Designing a minibinder against a stress-response A/B barrel protein

The target is a stress-response A/B barrel domain-containing protein from the Mucoromycotina fungi, and the sequence used may be one domain of it.

Target sequence: MTIVHIVIAKFKSEVTEEVKQKALDDVVALKHTIPEIQSASAGKTFTDRSKGFEYGWVVEVETKEHLSIYAKHPDHLDFVNKYRPLMDDLIAVDYEK

Starting design, an 85-residue minibinder: GLPSPAELAEIDRFASIAVNAMNGMSPSEKEAFISDFLRAYAQRALREAGGDEEKARKSLESLRVVMLEKMREYMEQSHLDMFMQ

The two are predicted to dock like this:
Amino acid sequence: MTIVHIVIAKFKSEVTEEVKQKALDDVVALKHTIPEIQSASAGKTFTDRSKGFEYGWVVEVETKEHLSIYAKHPDHLDFVNKYRPLMDDLIAVDYEK
Amino acid sequence: GLPSPAELAEIDRFASIAVNAMNGMSPSEKEAFISDFLRAYAQRALREAGGDEEKARKSLESLRVVMLEKMREYMEQSHLDMFMQ
Repeated sequence: MTIVHIVIAKFKSEVTEEVKQKALDDVVALKHTIPEIQSASAGKTFTDRSKGFEYGWVVEVETKEHLSIYAKHPDHLDFVNKYRPLMDDLIAVDYEK
Repeated sequence: GLPSPAELAEIDRFASIAVNAMNGMSPSEKEAFISDFLRAYAQRALREAGGDEEKARKSLESLRVVMLEKMREYMEQSHLDMFMQ
């Protein structure tokens, strides 16, 4: 069983491309420190259909319980604390596959 | 051994992160969160210590102490704010 956690983010206009790329690298790197992550990927959109949400990432975990463990994990919360203030908004979608 | 100044600073940072994450939670939700957070942190501390269980245990206990101190300070400030209104 797999839970798919999808996030797309709209960064504040003053945030540089370098910092935004660092955020993508950091969320992907969580798979190396959070055992519950089965897979992680991130990227910048190459189309103009995202309404300003130009960056996104997908994290897969096995169960809803593992999603909760991921959400509360110190390394994930560290990521949120560092990067959420740089965003105007974000959208998250969670589904079972 | 005692945690270095750099280690203490990192412990303080994670304690603040945890306390901020608990904002708005009920007392029972906070207890569940603290248990889960400390369990995950213990695994992190063991990896950071290169498998040194004694060092990891001291780091975890330091985090626990700092978290409780920050939670106590938060409650004291909230009571003062209510009283001053």

The site on the target is mostly helical, comprising Thr33, Lys72, Pro74, Asp75, Leu77, Asp78 and Asn81, with Pro35 and His73 contributed by loops. The binder meets it with helices 1 and 2. All effects on binding described here are estimated from computed structures, and neither the structures nor the effects have been tested experimentally. Each variant is made from the running best and compared with it, and mutations always refer to the binder.

F37A removes a helix 2 ring that rests against the target's Pro74 and Leu77. The mutation is expected to hurt badly. The variant cannot be placed reliably on the target, probably because a methyl group leaves bare the nonpolar surface that the ring covered.

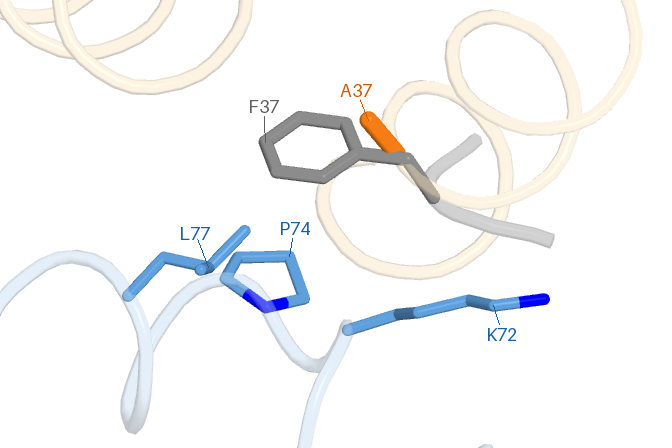
F37A laid onto the earlier design's pose, with the old side chain gray, the new one orange and target Lys72, Pro74 and Leu77 blue. The close-ups each come from a single predicted structure, whose polar contacts are dashed; a bond that most other predictions lack is treated as absent in the text.

A32E changes a helix 2 alanine that has no steady contact with the target. This is expected to help, and the variant becomes the running best. The new glutamate forms a salt bridge with target Lys72, so the gain plausibly comes from offering that lysine another negative charge alongside binder Asp36.

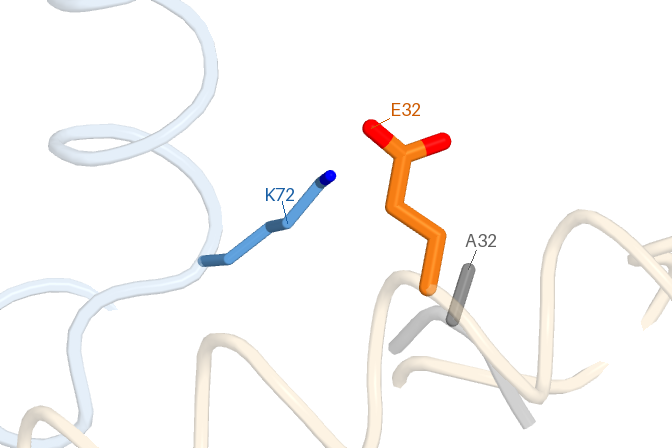
A32E with target Lys72.

F33Y adds a hydroxyl to a helix 2 ring that lies against target Lys72 and Leu77. Small as it is, the change is expected to hurt severely. No dependable bound arrangement emerges. A hydroxyl needs both room and a hydrogen-bond partner, and this spot may lack one or both.

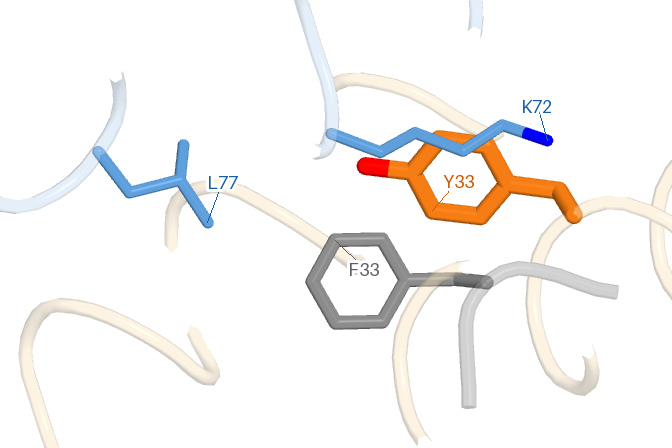
F33Y with target Lys72 and Leu77.

E48K reverses the charge of a helix 2 residue that makes no lasting target contact. It is expected to help, and it joins A32E in the running best. Lys48 makes no steady contact either, and the salt bridge from binder Glu32 to target Lys72 is lost, so the contacts do not explain the gain. A more favorable long-range attraction to the site's aspartates is one possibility.

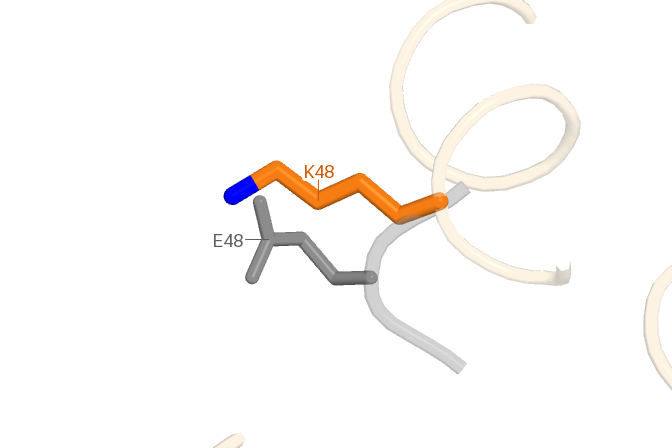
E48K, with no target residue close enough to draw.

F14L puts leucine in place of a helix 1 phenylalanine that touches target Pro74 and Asp78. This substitution is expected to hurt greatly, and it leaves the binder's placement uncertain. Leucine is still hydrophobic, which suggests that the size or flat shape of the ring matters too.

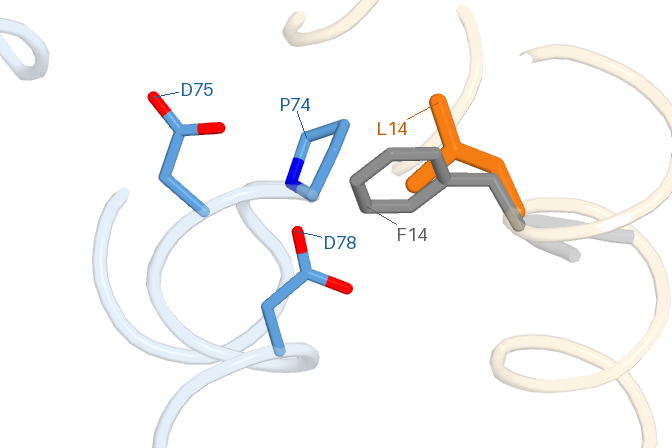
F14L with target Pro74, Asp75 and Asp78.

F14V+I17Y changes the same phenylalanine together with Ile17, a turn further along helix 1, which sits against target Leu77, Asp78 and Asn81. The pair is expected to hurt badly. No convincing complex is modeled. Valine may leave a gap while tyrosine crowds the neighboring surface, but their effects cannot be separated.

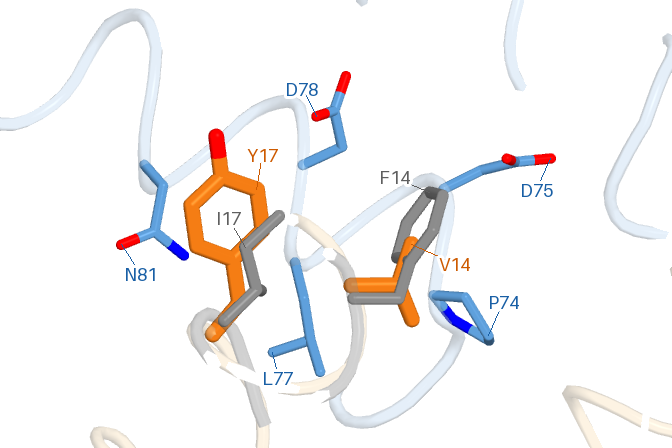
F14V+I17Y with target Pro74, Asp75, Leu77, Asp78 and Asn81.

Y41T+R47L alters two helix 2 residues. In the running best, Tyr41 leans on target Pro74, while Arg47 hydrogen-bonds to the backbone of target Thr33 and touches Pro35. Together the mutations are expected to hurt a great deal, and the binder has no well-defined position. Threonine probably covers less of the proline, and a leucine side chain cannot donate a hydrogen bond. Either loss could be responsible.

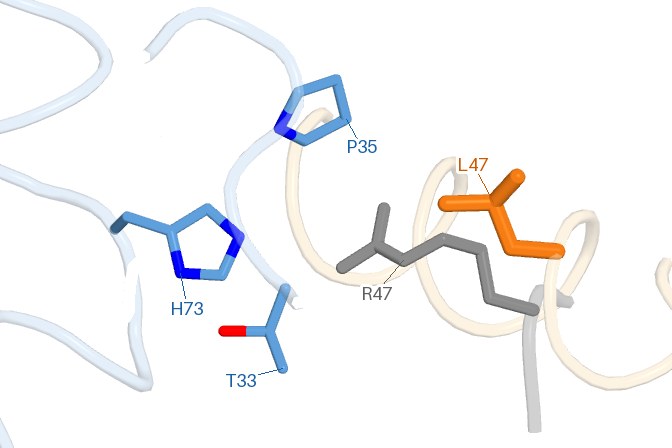
R47L, from the variant laid onto the earlier design's pose, with target Thr33, Pro35 and His73.

F37E replaces the ring over target Pro74 and Leu77 with an acidic side chain. It is expected to hurt severely, with no trustworthy model of the complex. Burying a carboxylate against nonpolar atoms is costly, although the similar result with alanine points to loss of the ring as the shared cause.

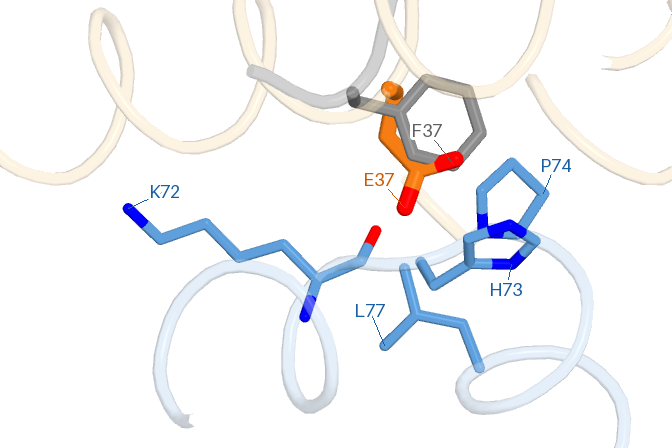
F37E laid onto the earlier design's pose, with target Lys72, His73, Pro74 and Leu77.

I17K+Y41I involves both interface helices, changing the isoleucine on target Leu77, Asp78 and Asn81 and the tyrosine on target Pro74. The combination is expected to hurt greatly. Its bound arrangement is unresolved. Lysine could in principle pair with target Asp78, but it also brings charge next to Leu77, and isoleucine may not reach as far as tyrosine. Neither mutation can be blamed alone.

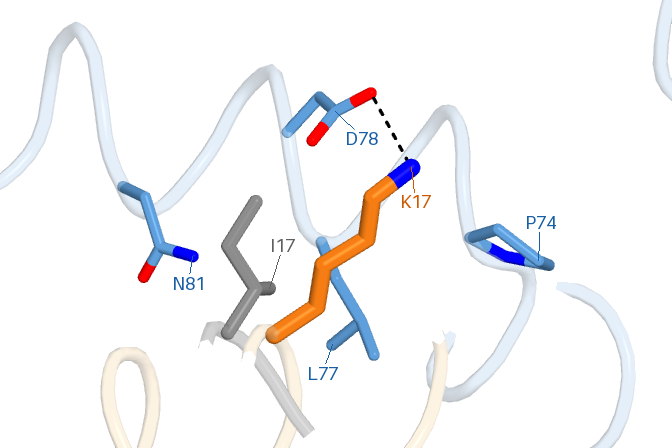
I17K with target Pro74, Leu77, Asp78 and Asn81.

I17L+R44H swaps that same isoleucine for its isomer and replaces Arg44 of helix 2, which forms a salt bridge with target Asp75 and touches Pro74. This variant is expected to hurt badly, and it cannot be positioned with confidence. Histidine is shorter than arginine and mostly neutral, so it probably gives up the salt bridge. The different branching of leucine may contribute as well.

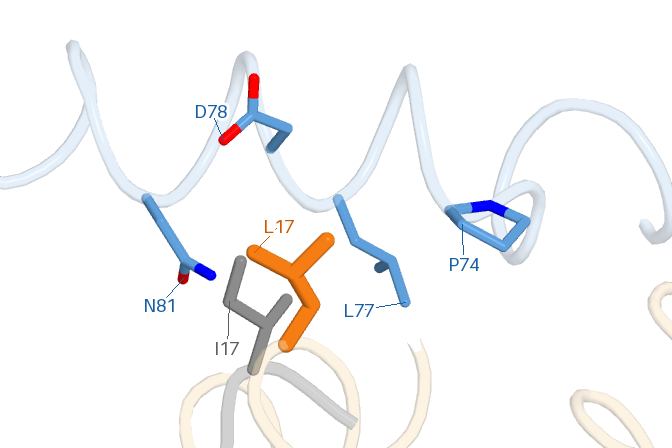
I17L with target Pro74, Leu77, Asp78 and Asn81.

F14L+I17Q changes the helix 1 pair that together covers target Pro74, Leu77, Asp78 and Asn81. The mutations are expected to hurt severely, leaving no reliable interface to inspect. Since F14L alone already carries a large penalty, the result says little about glutamine at position 17.

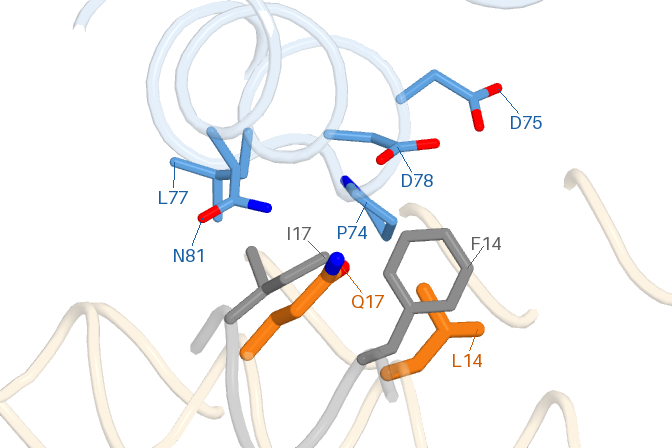
F14L+I17Q laid onto the earlier design's pose, with target Pro74, Asp75, Leu77, Asp78 and Asn81.

S78V replaces a serine in the binder's helix 3 that has no steady target contact. It is expected to make little difference and is not kept. Valine does not engage the target either, which probably accounts for the tolerance.

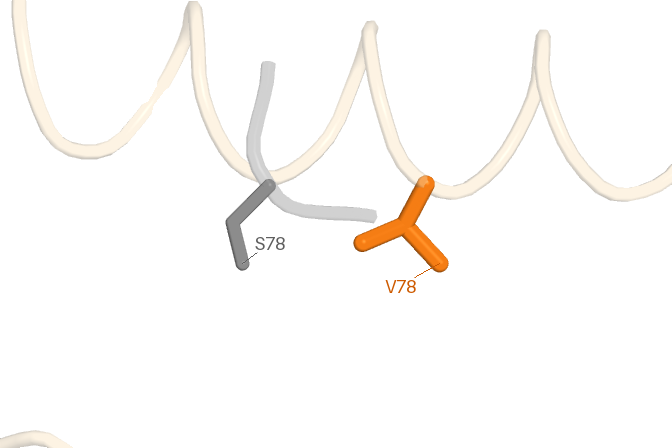
S78V, with the old binder laid onto the new pose and no target residue near enough to draw.

F33Y comes up again, now in a running best that includes E48K, where Phe33 still lies against target Lys72 and Leu77. Once more it is expected to hurt greatly, and the binder's placement is uncertain. The same result in two backgrounds strengthens the inference that the hydroxyl fits poorly here.

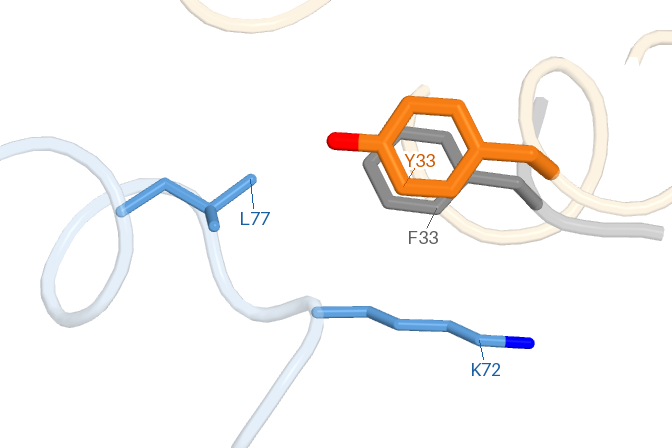
F33Y beside target Lys72 and Leu77.

F14I+E32R replaces the ring on target Pro74 and Asp78 and reverses the charge of binder Glu32, which by now only grazes target Lys72. The pair is expected to hurt a great deal. No clear binding arrangement results. Arginine may repel the lysine, but loss of the ring could be enough, as every variant lacking Phe14 fares similarly.

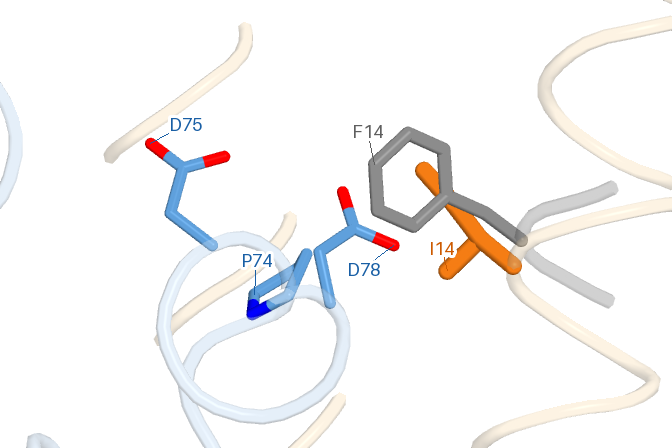
F14I with target Pro74, Asp75 and Asp78.

V66F enlarges a helix 3 valine that has no regular contact with the target. Binding is expected to stay about the same, so the running best stands. The new ring finds no steady target partner, suggesting that bulk here adds nothing to the interface.

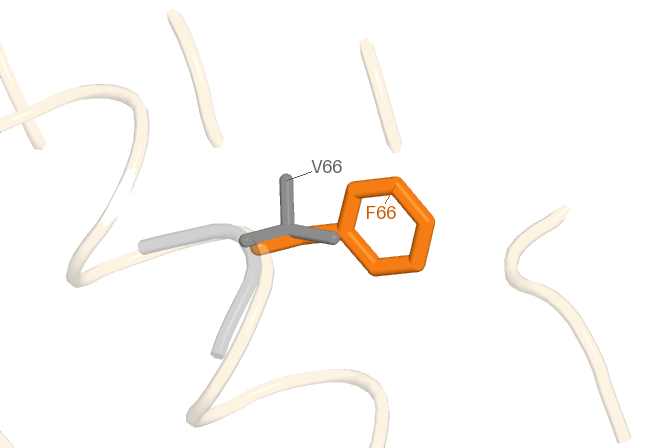
V66F, with no target residue within drawing range.

L63Q+L80H makes two helix 3 positions more polar, and neither leucine is in steady contact with the target. The pair is expected to help, and both mutations are carried forward. Gln63 and His80 gain no lasting target contacts, so the interface offers no explanation. The effect may lie in how the binder itself folds, and it cannot be assigned to either mutation.

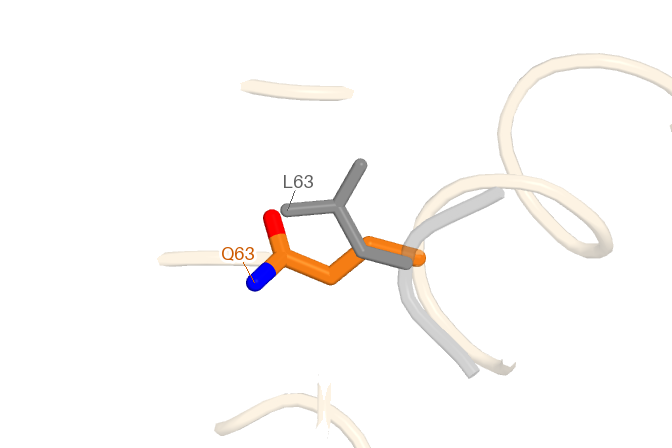
L63Q, with no target residue close enough to show.

V65A trims a helix 3 valine that lacks any stable target contact. It is expected neither to help nor to hurt appreciably, and it is set aside. Alanine likewise has no steady contact, and as a good helix former it is probably easy to accommodate.

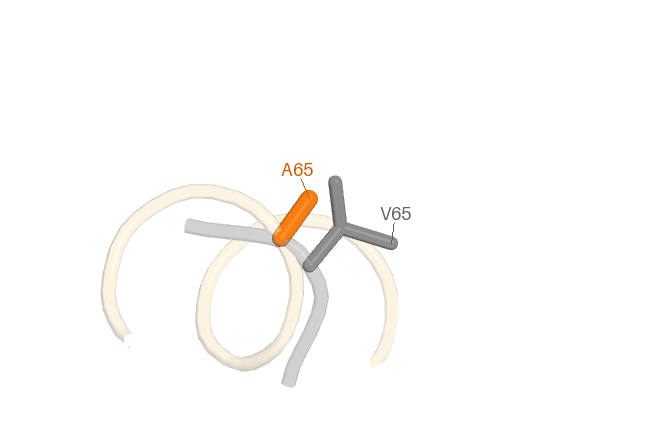
V65A, with no target residue near enough to draw.

D81N removes the charge from the binder's Asp81, a helix 3 residue with no consistent target contact. The expected effect is about neutral, and the running best is unchanged. The asparagine makes no steady contact either, so this charge appears to matter little.

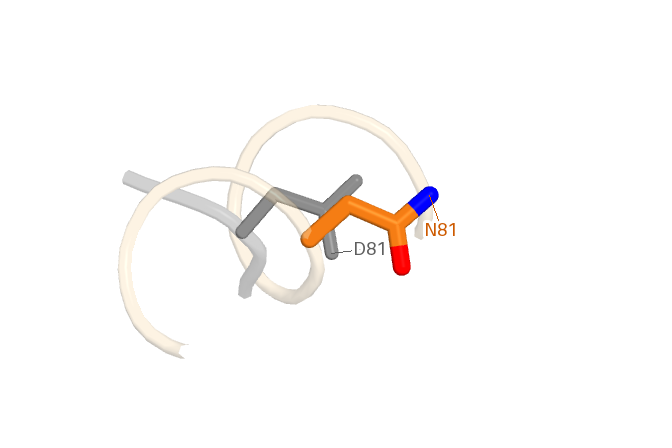
D81N in the binder, with no target residue close enough to show.

The overall best design is A32E+E48K+L63Q+L80H. Together these mutations are expected to help greatly relative to the start. The interface is modeled with confidence and retains all of the binder's original contact residues.

Final design: GLPSPAELAEIDRFASIAVNAMNGMSPSEKEEFISDFLRAYAQRALRKAGGDEEKARKSLESQRVVMLEKMREYMEQSHHDMFMQ

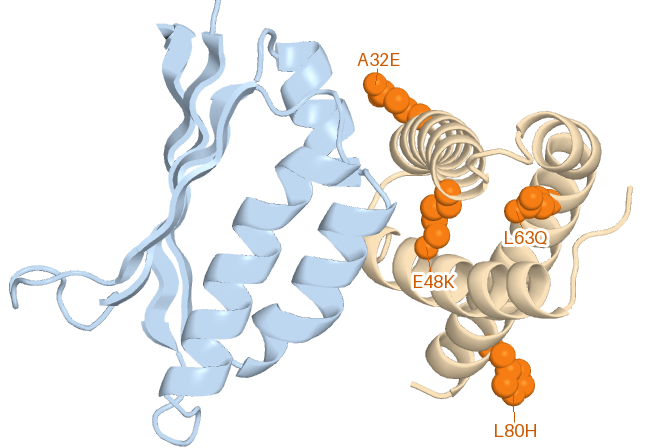
The whole final complex, with the target pale blue, the binder pale orange and the side chains that differ from the start as orange spheres.

The predictions favor a binder that covers the target's Pro74 and Leu77 with closely fitting, largely nonpolar side chains. The clearest cases are phenylalanines at binder positions 14, 33 and 37, each supported by single mutations. Binder Ile17 and Tyr41 extend this patch and appear worth keeping, although they are changed only in pairs. The small Ala21 and Ala40 also touch the target but are never varied.

Around that patch, the favored designs match the target's polar groups. Binder Arg13 pairs with target Asp78, binder Asp36 with target Lys72 and binder Arg44 with target Asp75, while binder Arg47 hydrogen-bonds to the backbone of target Thr33. No variant isolates these interactions. Beyond the steady contacts, the predictions favor glutamate at binder position 32, lysine at 48, and glutamine at 63 together with histidine at 80. They argue against shrinking the rings at 14 and 37, putting an acid at 37 or adding a hydroxyl at 33, and they leave the most freedom in helix 3.